User: The target is H/ACA ribonucleoprotein complex subunit 2: MGKDKEEPTSVPQKLCPIAKPLADEKLKKKVLKLTKKAAKKKQVKRGVKEVVKALRKNTKGVCIIAGDISPIDVITPIPVMCEDRDVPYVYVNSKEELGAAGQTKRPTSCMLLLPKPLKGPSEEDAEYTEAYEDVFKKVKAVQYSG

The starting antibody Fv is: VH: QVQLQESGPGLVKPSETLSLTCTVSGFTKGDASRHWVRQAPGKGLEWLGVIIYDEDTDYNTPFTSRLTISVDTSKNQFSLKLSSVTAADTAVYYCARRDGRGREHWGQGTLVTVSS VL: EIVLTQSPDFQSVTPKEKVTITCRASQSVFLWLHWYQQKPDQSPKLLIKHADELQSGIPSRFSGSGSGTDFTLTINSLEAEDAATYYCQQNYGSSRTFGQGTKLEIK

Co-folded model of the target and the binder:
Amino acid sequence: MGKDKEEPTSVPQKLCPIAKPLADEKLKKKVLKLTKKAAKKKQVKRGVKEVVKALRKNTKGVCIIAGDISPIDVITPIPVMCEDRDVPYVYVNSKEELGAAGQTKRPTSCMLLLPKPLKGPSEEDAEYTEAYEDVFKKVKAVQYSG
Amino acid sequence: QVQLQESGPGLVKPSETLSLTCTVSGFTKGDASRHWVRQAPGKGLEWLGVIIYDEDTDYNTPFTSRLTISVDTSKNQFSLKLSSVTAADTAVYYCARRDGRGREHWGQGTLVTVSS
Amino acid sequence: EIVLTQSPDFQSVTPKEKVTITCRASQSVFLWLHWYQQKPDQSPKLLIKHADELQSGIPSRFSGSGSGTDFTLTINSLEAEDAATYYCQQNYGSSRTFGQGTKLEIK
Repeated sequence: MGKDKEEPTSVPQKLCPIAKPLADEKLKKKVLKLTKKAAKKKQVKRGVKEVVKALRKNTKGVCIIAGDISPIDVITPIPVMCEDRDVPYVYVNSKEELGAAGQTKRPTSCMLLLPKPLKGPSEEDAEYTEAYEDVFKKVKAVQYSG
Repeated sequence: QVQLQESGPGLVKPSETLSLTCTVSGFTKGDASRHWVRQAPGKGLEWLGVIIYDEDTDYNTPFTSRLTISVDTSKNQFSLKLSSVTAADTAVYYCARRDGRGREHWGQGTLVTVSS
Repeated sequence: EIVLTQSPDFQSVTPKEKVTITCRASQSVFLWLHWYQQKPDQSPKLLIKHADELQSGIPSRFSGSGSGTDFTLTINSLEAEDAATYYCQQNYGSSRTFGQGTKLEIK
């Protein structure tokens, strides 16, 4: 119940030490918009357990991780698995915002955004594919910015 | 600097087990994935498998029944065992390591010949 | 299994020329296509991830493009040190596979 969030502040949210790369506000908006589109199309995996299971099964996507998750042990396997499978990933600062974008009322620790549905033939959706590839490339650019 | 070096016998008899060790030296911090890749003489690259941490393995489909990858974190080593080898398994074997920031380092490779 | 077919298998090239290598996947790999360089008697080196992401320390004369099934590696103004075999590699499918390789030699 804090009043401190009514205006932009210079004090960042408490983030875990491994929350790099962190999306800036411009990238975060694009990422959360795509997350919302993916959730409506049922092309997401939500939460650490489901995302880890998908990565173990070689499911490809773009991974969005909340940077304010505690304890950090919950998410530490995900960056290594993503790097091994060449799954782009980025942190966003708020598990609440990620959950909301994913069409849920609960805070969400991570999402895996899929390029197509896992089941059966997919309908071609050029608008989704274009947005997906745009976010994909921008997430990669932040990973390279170091 | 992170450096990887493959070691093991250069000659293995048919039907026996090929066994190699990759020793990692230099400053290494954090988790990594550890890969084996091979290249038959004059041919292209073939990915064999990976171990993430010291227990999660993923093997290339033709090798699932013959291949074991393991890690010894106390010695900073990881190993390859390929059972029931034939002449077709003659190749240069490379080890490789990817860290949690996607940096990739390869060993120099070691030739293993399968011959009577 | 996803098969990657590179073209050409071999090319002899004059320094400073532009070189284009193609890679075709038997089914869509979306953006999960990567390029490696292997110089003679050396281990492979990752050049490009995700079709177009140039890796740190790789010269800007290298670039990549494509998505889905058709991909291109381009070398603008070839240098003598670029003599090598180049491989595309995909990891979208259940197994990770390499193309057969493209060998570049310098005239």

Where do they meet?

Model: Numbering each chain sequentially, the heavy chain faces target R56 and the helix around V80 and D84. The light chain covers target loop residues K60 and D86 and the helix bearing F136 and K140. All structures and binding changes here are computed, with no measurement to confirm them.

User: What does the first round, heavy-chain G102->Y / light-chain F30->K, do?

Model: It is predicted to impair binding severely. Beforehand, light-chain F30 rests against target P115 and K116, and heavy-chain G102 grazes target E83. The variant cannot be placed reliably, so contacts offer no explanation.

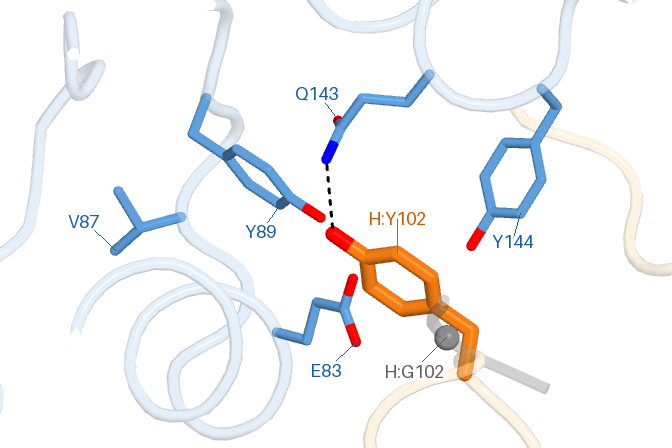
Heavy-chain G102->Y near target E83 and Y144, with the old residue gray, the new one orange and the target blue. Only one of the repeated predictions is pictured each time, with dashes for its possible hydrogen bonds; the text counts only contacts that most of the models share.

User: And heavy-chain R98->K / G100->M?

Model: Predicted binding is essentially unchanged, so the parent sequence stays. Lysine keeps the salt bridge to target D86 but loses arginine's hydrogen bonds to the E83 and D84 backbone. Methionine adds packing against target V80, perhaps compensating.

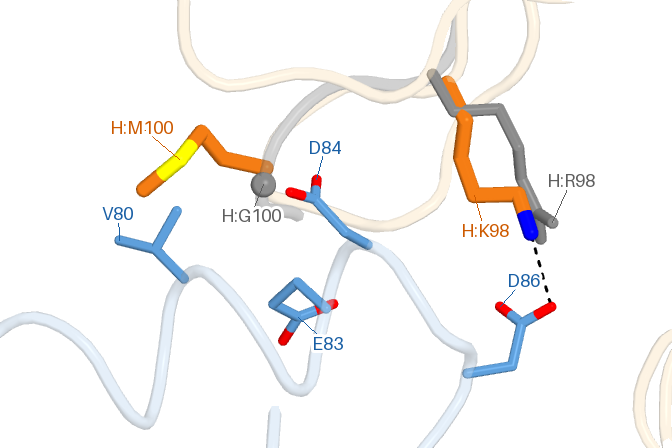
Heavy-chain R98->K / G100->M with target V80, E83, D84 and D86.

User: What about heavy-chain Y53->D / light-chain R96->M?

Model: It performs about level in silico and is not kept. Aspartate trades packing on target P77 for a salt bridge to R85, but sits near the like-charged D84. Methionine gives up arginine's bridge to target D84 while removing a positive charge near R85. Gains and losses may cancel.

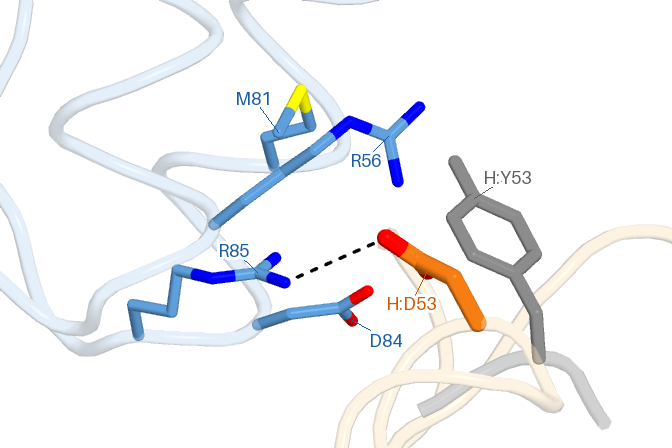
Heavy-chain Y53->D with target R56, M81, D84 and R85.

User: How does heavy-chain G102->R / light-chain L54->V fare?

Model: It is predicted to improve binding and becomes the parent sequence. Neither new residue touches the target consistently. Heavy-chain Y53 moves from target P77 to M81, and heavy-chain S33 and H35 lose hydrogen bonds to target D84. These contacts do not explain the gain.

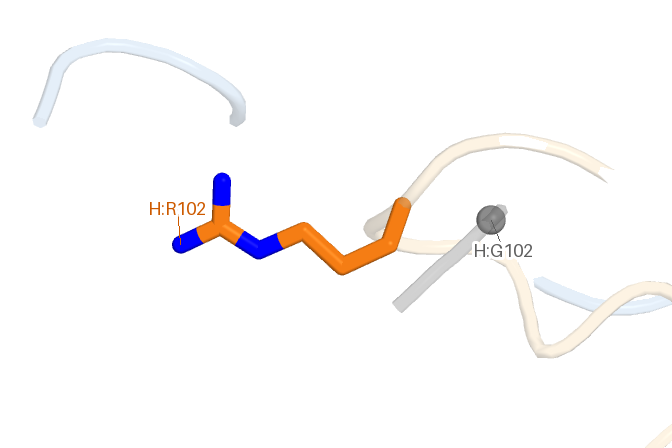
Heavy-chain G102->R, with no target residue near enough to draw.

User: And heavy-chain D56->L / light-chain W32->Q?

Model: Predicted binding is sharply reduced. Leucine still touches target R56 but cannot form aspartate's salt bridges to R56 and R85. Glutamine keeps tryptophan's hydrogen bond to the target D86 backbone, yet loses the broad ring's packing against K60, G61 and F136. Either loss could be responsible.

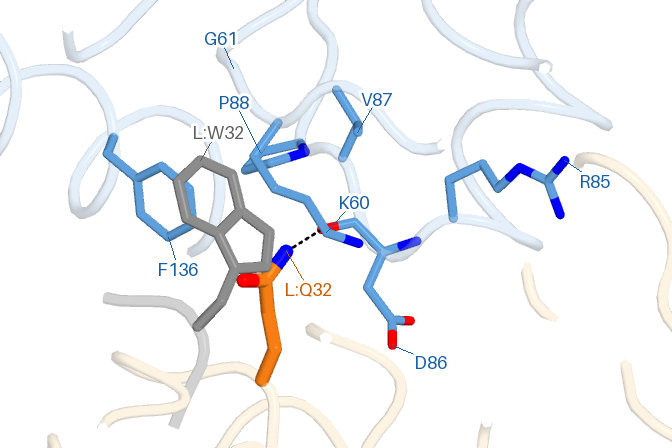
Light-chain W32->Q among target K60, G61, D86 and F136.

User: What happens with light-chain D52->K / Y92->G?

Model: It is far less likely to bind, by the model, and has no dependable pose. In the parent sequence, aspartate pairs with target K137 and K140, while tyrosine lies against target K60 and P115. Lysine plausibly brings repulsion, and glycine leaves no side chain to pack.

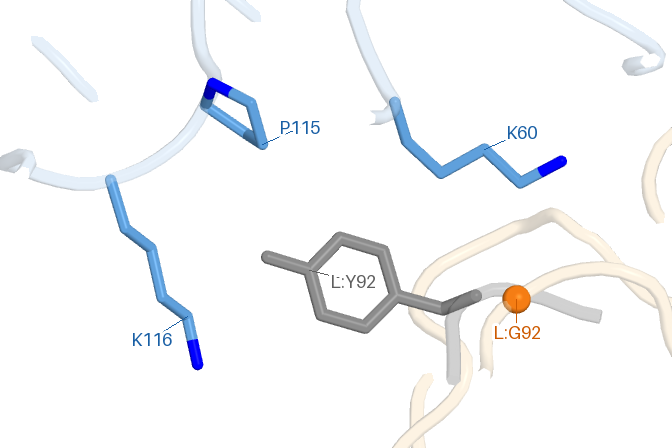
Light-chain Y92->G beside target K60, P115 and K116.

User: And the round with heavy-chain D31->E / S33->F?

Model: Predicted binding is about the same, and neither edit is kept. Glutamate, like aspartate, only brushes the target. Phenylalanine adds packing against target D84 and R85, possibly offset by the lost hydrogen bond between light-chain G93 and target N58.

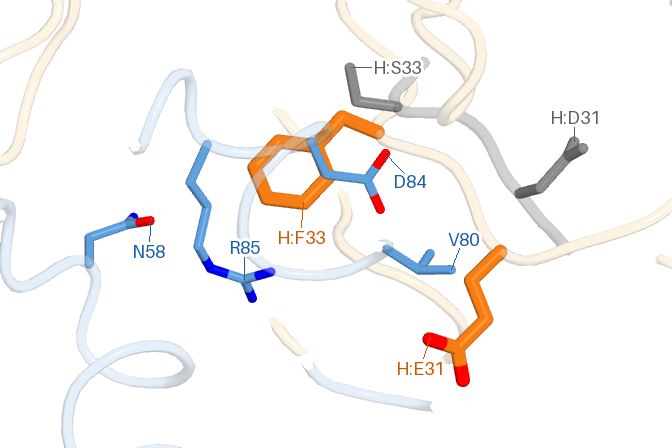
Heavy-chain D31->E / S33->F with target N58, V80, D84 and R85.

User: How about heavy-chain R101->Y / light-chain W32->H?

Model: It underperforms badly in silico. Heavy-chain position 101 has little target contact before or after. The smaller histidine ring still meets target K60 and F136 but loses G61 and D86, including the backbone hydrogen bond. Tryptophan may be needed to span this patch, though neither replacement is tested alone.

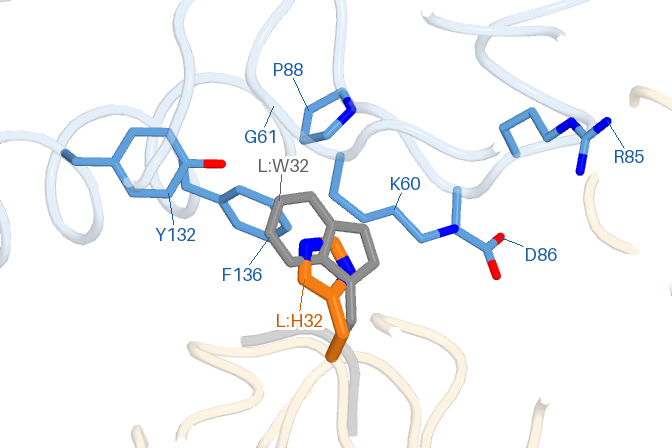
Light-chain W32->H among target K60, G61, D86 and F136.

User: What does heavy-chain D31->Y do?

Model: Predicted binding is improved, and the edit joins the parent sequence. Tyrosine packs against target V80, which aspartate only skims, so a ring probably suits this nonpolar spot better than a negative charge. Heavy-chain D58 also gains a salt bridge to target R85.

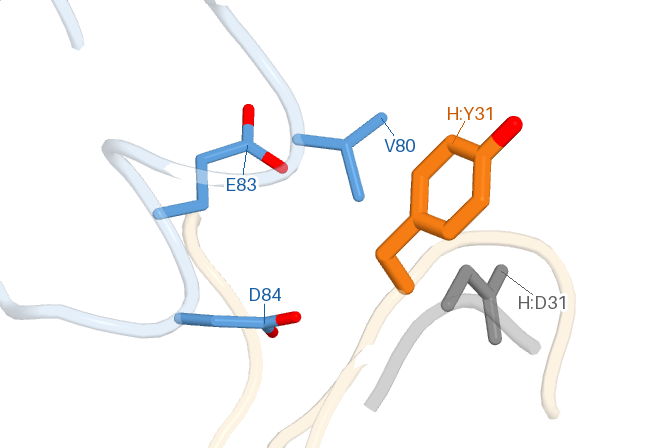
Heavy-chain D31->Y with target V80, E83 and D84.

User: And heavy-chain R102->L / light-chain L31->F?

Model: The pair is predicted to impair binding greatly. Heavy-chain residue 102 switches from target Y144 to E83, while light-chain residue 31 keeps the same target neighbors, E133, F136 and K137. Heavy-chain D56 and D58 lose their bridges to target R85, which may contribute.

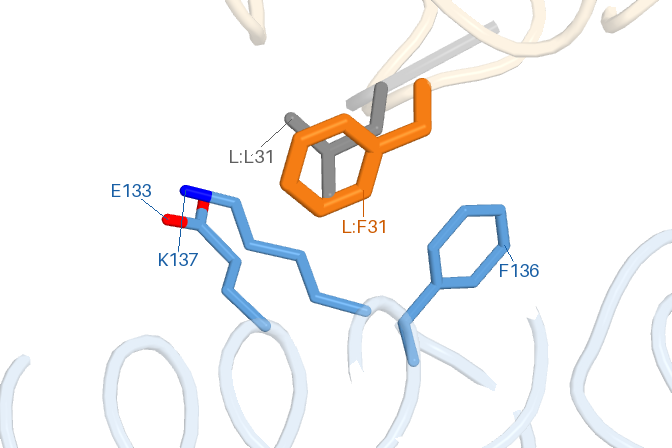
Light-chain L31->F against target E133, F136 and K137.

User: What about heavy-chain S33->R / light-chain Y92->S?

Model: Predicted binding is reduced. Arginine makes fuller contact with target D84, but the small serine hardly reaches target K60, where tyrosine rests. The pose shifts and heavy-chain D54 loses its bridge to target R56, so the cost may be spread across the interface.

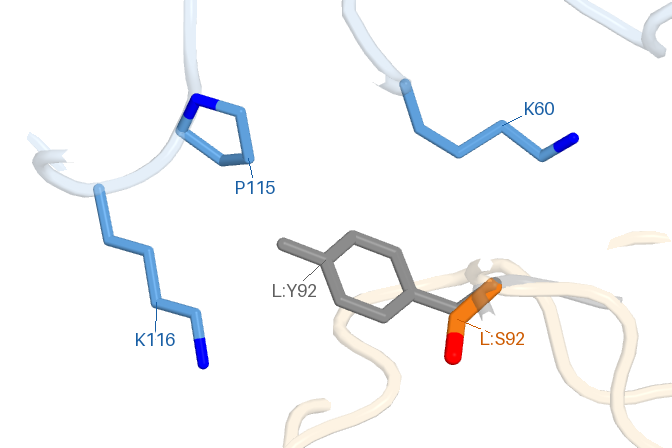
Light-chain Y92->S beside target K60, P115 and K116.

User: How does heavy-chain Y53->W / light-chain E53->I compare?

Model: It underperforms the parent sequence in silico. Tryptophan keeps contact with target V80 and adds P77, but the backbone hydrogen bond to D84 disappears. Isoleucine cannot replace glutamate's salt bridge to target K140. The lost polar contacts may outweigh the added packing.

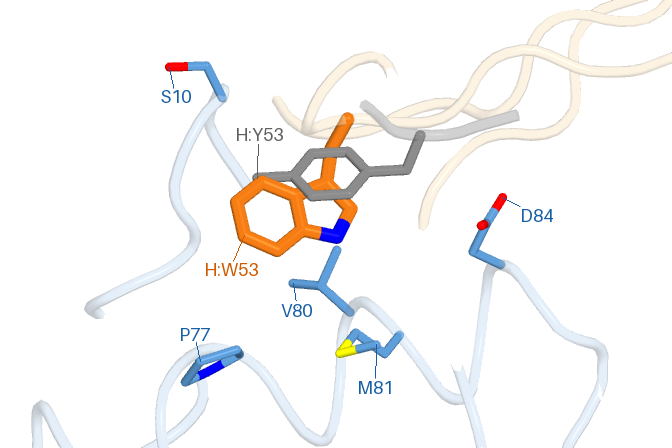
Heavy-chain Y53->W with target P77, V80, M81 and D84.

User: And heavy-chain Y53->F / light-chain Y92->W?

Model: It is much less likely to bind, by the model. Phenylalanine leaves target V80 and D84 for P77 and M81, while tryptophan extends from target K60 to P115 and K116. Heavy-chain D54, D56 and D58 lose salt bridges to target R56 or R85, a plausible cause.

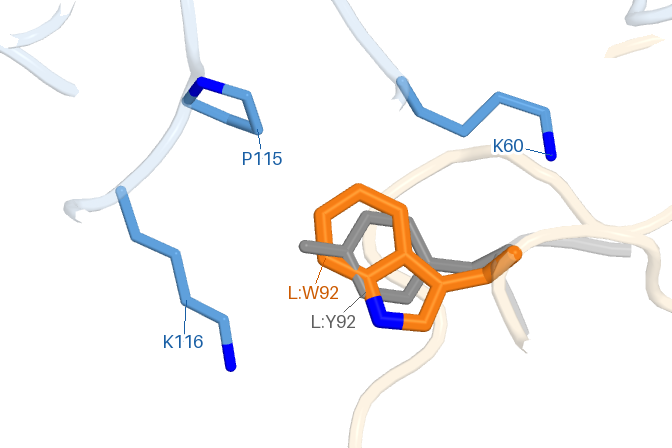
Light-chain Y92->W beside target K60, P115 and K116.

User: What happens with heavy-chain Y31->H / I52->Y?

Model: It outperforms the parent sequence in silico, and both edits are kept. Histidine retains packing against target V80 and adds a hydrogen bond to E83. The new tyrosine covers target D84 and R85, as isoleucine does, and hydrogen-bonds to N58. Adding polar bonds while preserving packing may help at either position.

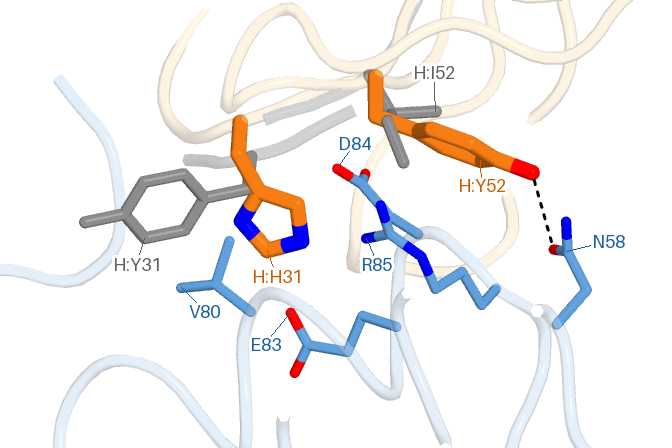
Heavy-chain Y31->H / I52->Y with target N58, V80, E83, D84 and R85.

User: Which variant ranks highest overall?

Model: The one carrying heavy-chain D31->H / I52->Y / G102->R and light-chain L54->V, whose predicted binding is greatly improved over the start: VH: QVQLQESGPGLVKPSETLSLTCTVSGFTKGHASRHWVRQAPGKGLEWLGVIYYDEDTDYNTPFTSRLTISVDTSKNQFSLKLSSVTAADTAVYYCARRDGRRREHWGQGTLVTVSS VL: EIVLTQSPDFQSVTPKEKVTITCRASQSVFLWLHWYQQKPDQSPKLLIKHADEVQSGIPSRFSGSGSGTDFTLTINSLEAEDAATYYCQQNYGSSRTFGQGTKLEIK

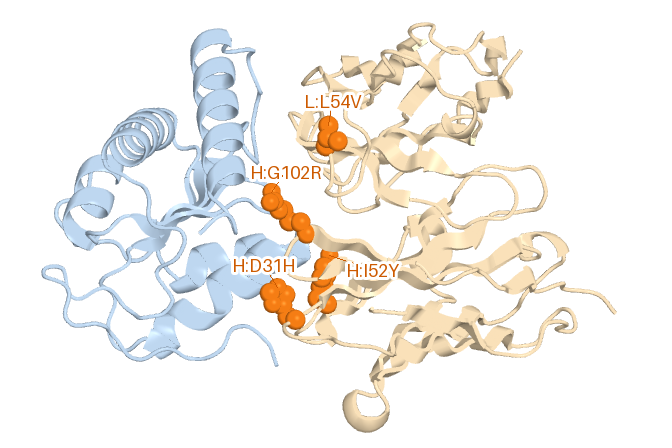
The whole complex, target pale blue and binder pale orange, with side chains that differ from the start as orange spheres.

User: So what does this target want from a binder?

Model: The predictions favor rings that pack and can also hydrogen-bond. On the heavy chain, that means tyrosine or histidine at 31 over target V80, and tyrosine at 52 reaching target N58. On the light chain, it means W32 spanning target K60, D86 and F136, with F30 and Y92 by the target's K60 and K116 loops.

They also favor matched charges: heavy-chain D54 and D56 facing target R56 and R85, and light-chain D52 and E53 facing target K137 and K140. Light-chain K49, H50 and N91 supply polar partners for target D86. Arginine at heavy-chain 102 accompanies a gain, for unclear reasons.

The predictions argue against removing those acids, shrinking light-chain W32, replacing light-chain Y92, or adding bulk at the expense of salt bridges. Only heavy-chain D31->Y is tested alone, so the other preferences are inferred from paired edits and modelled contacts.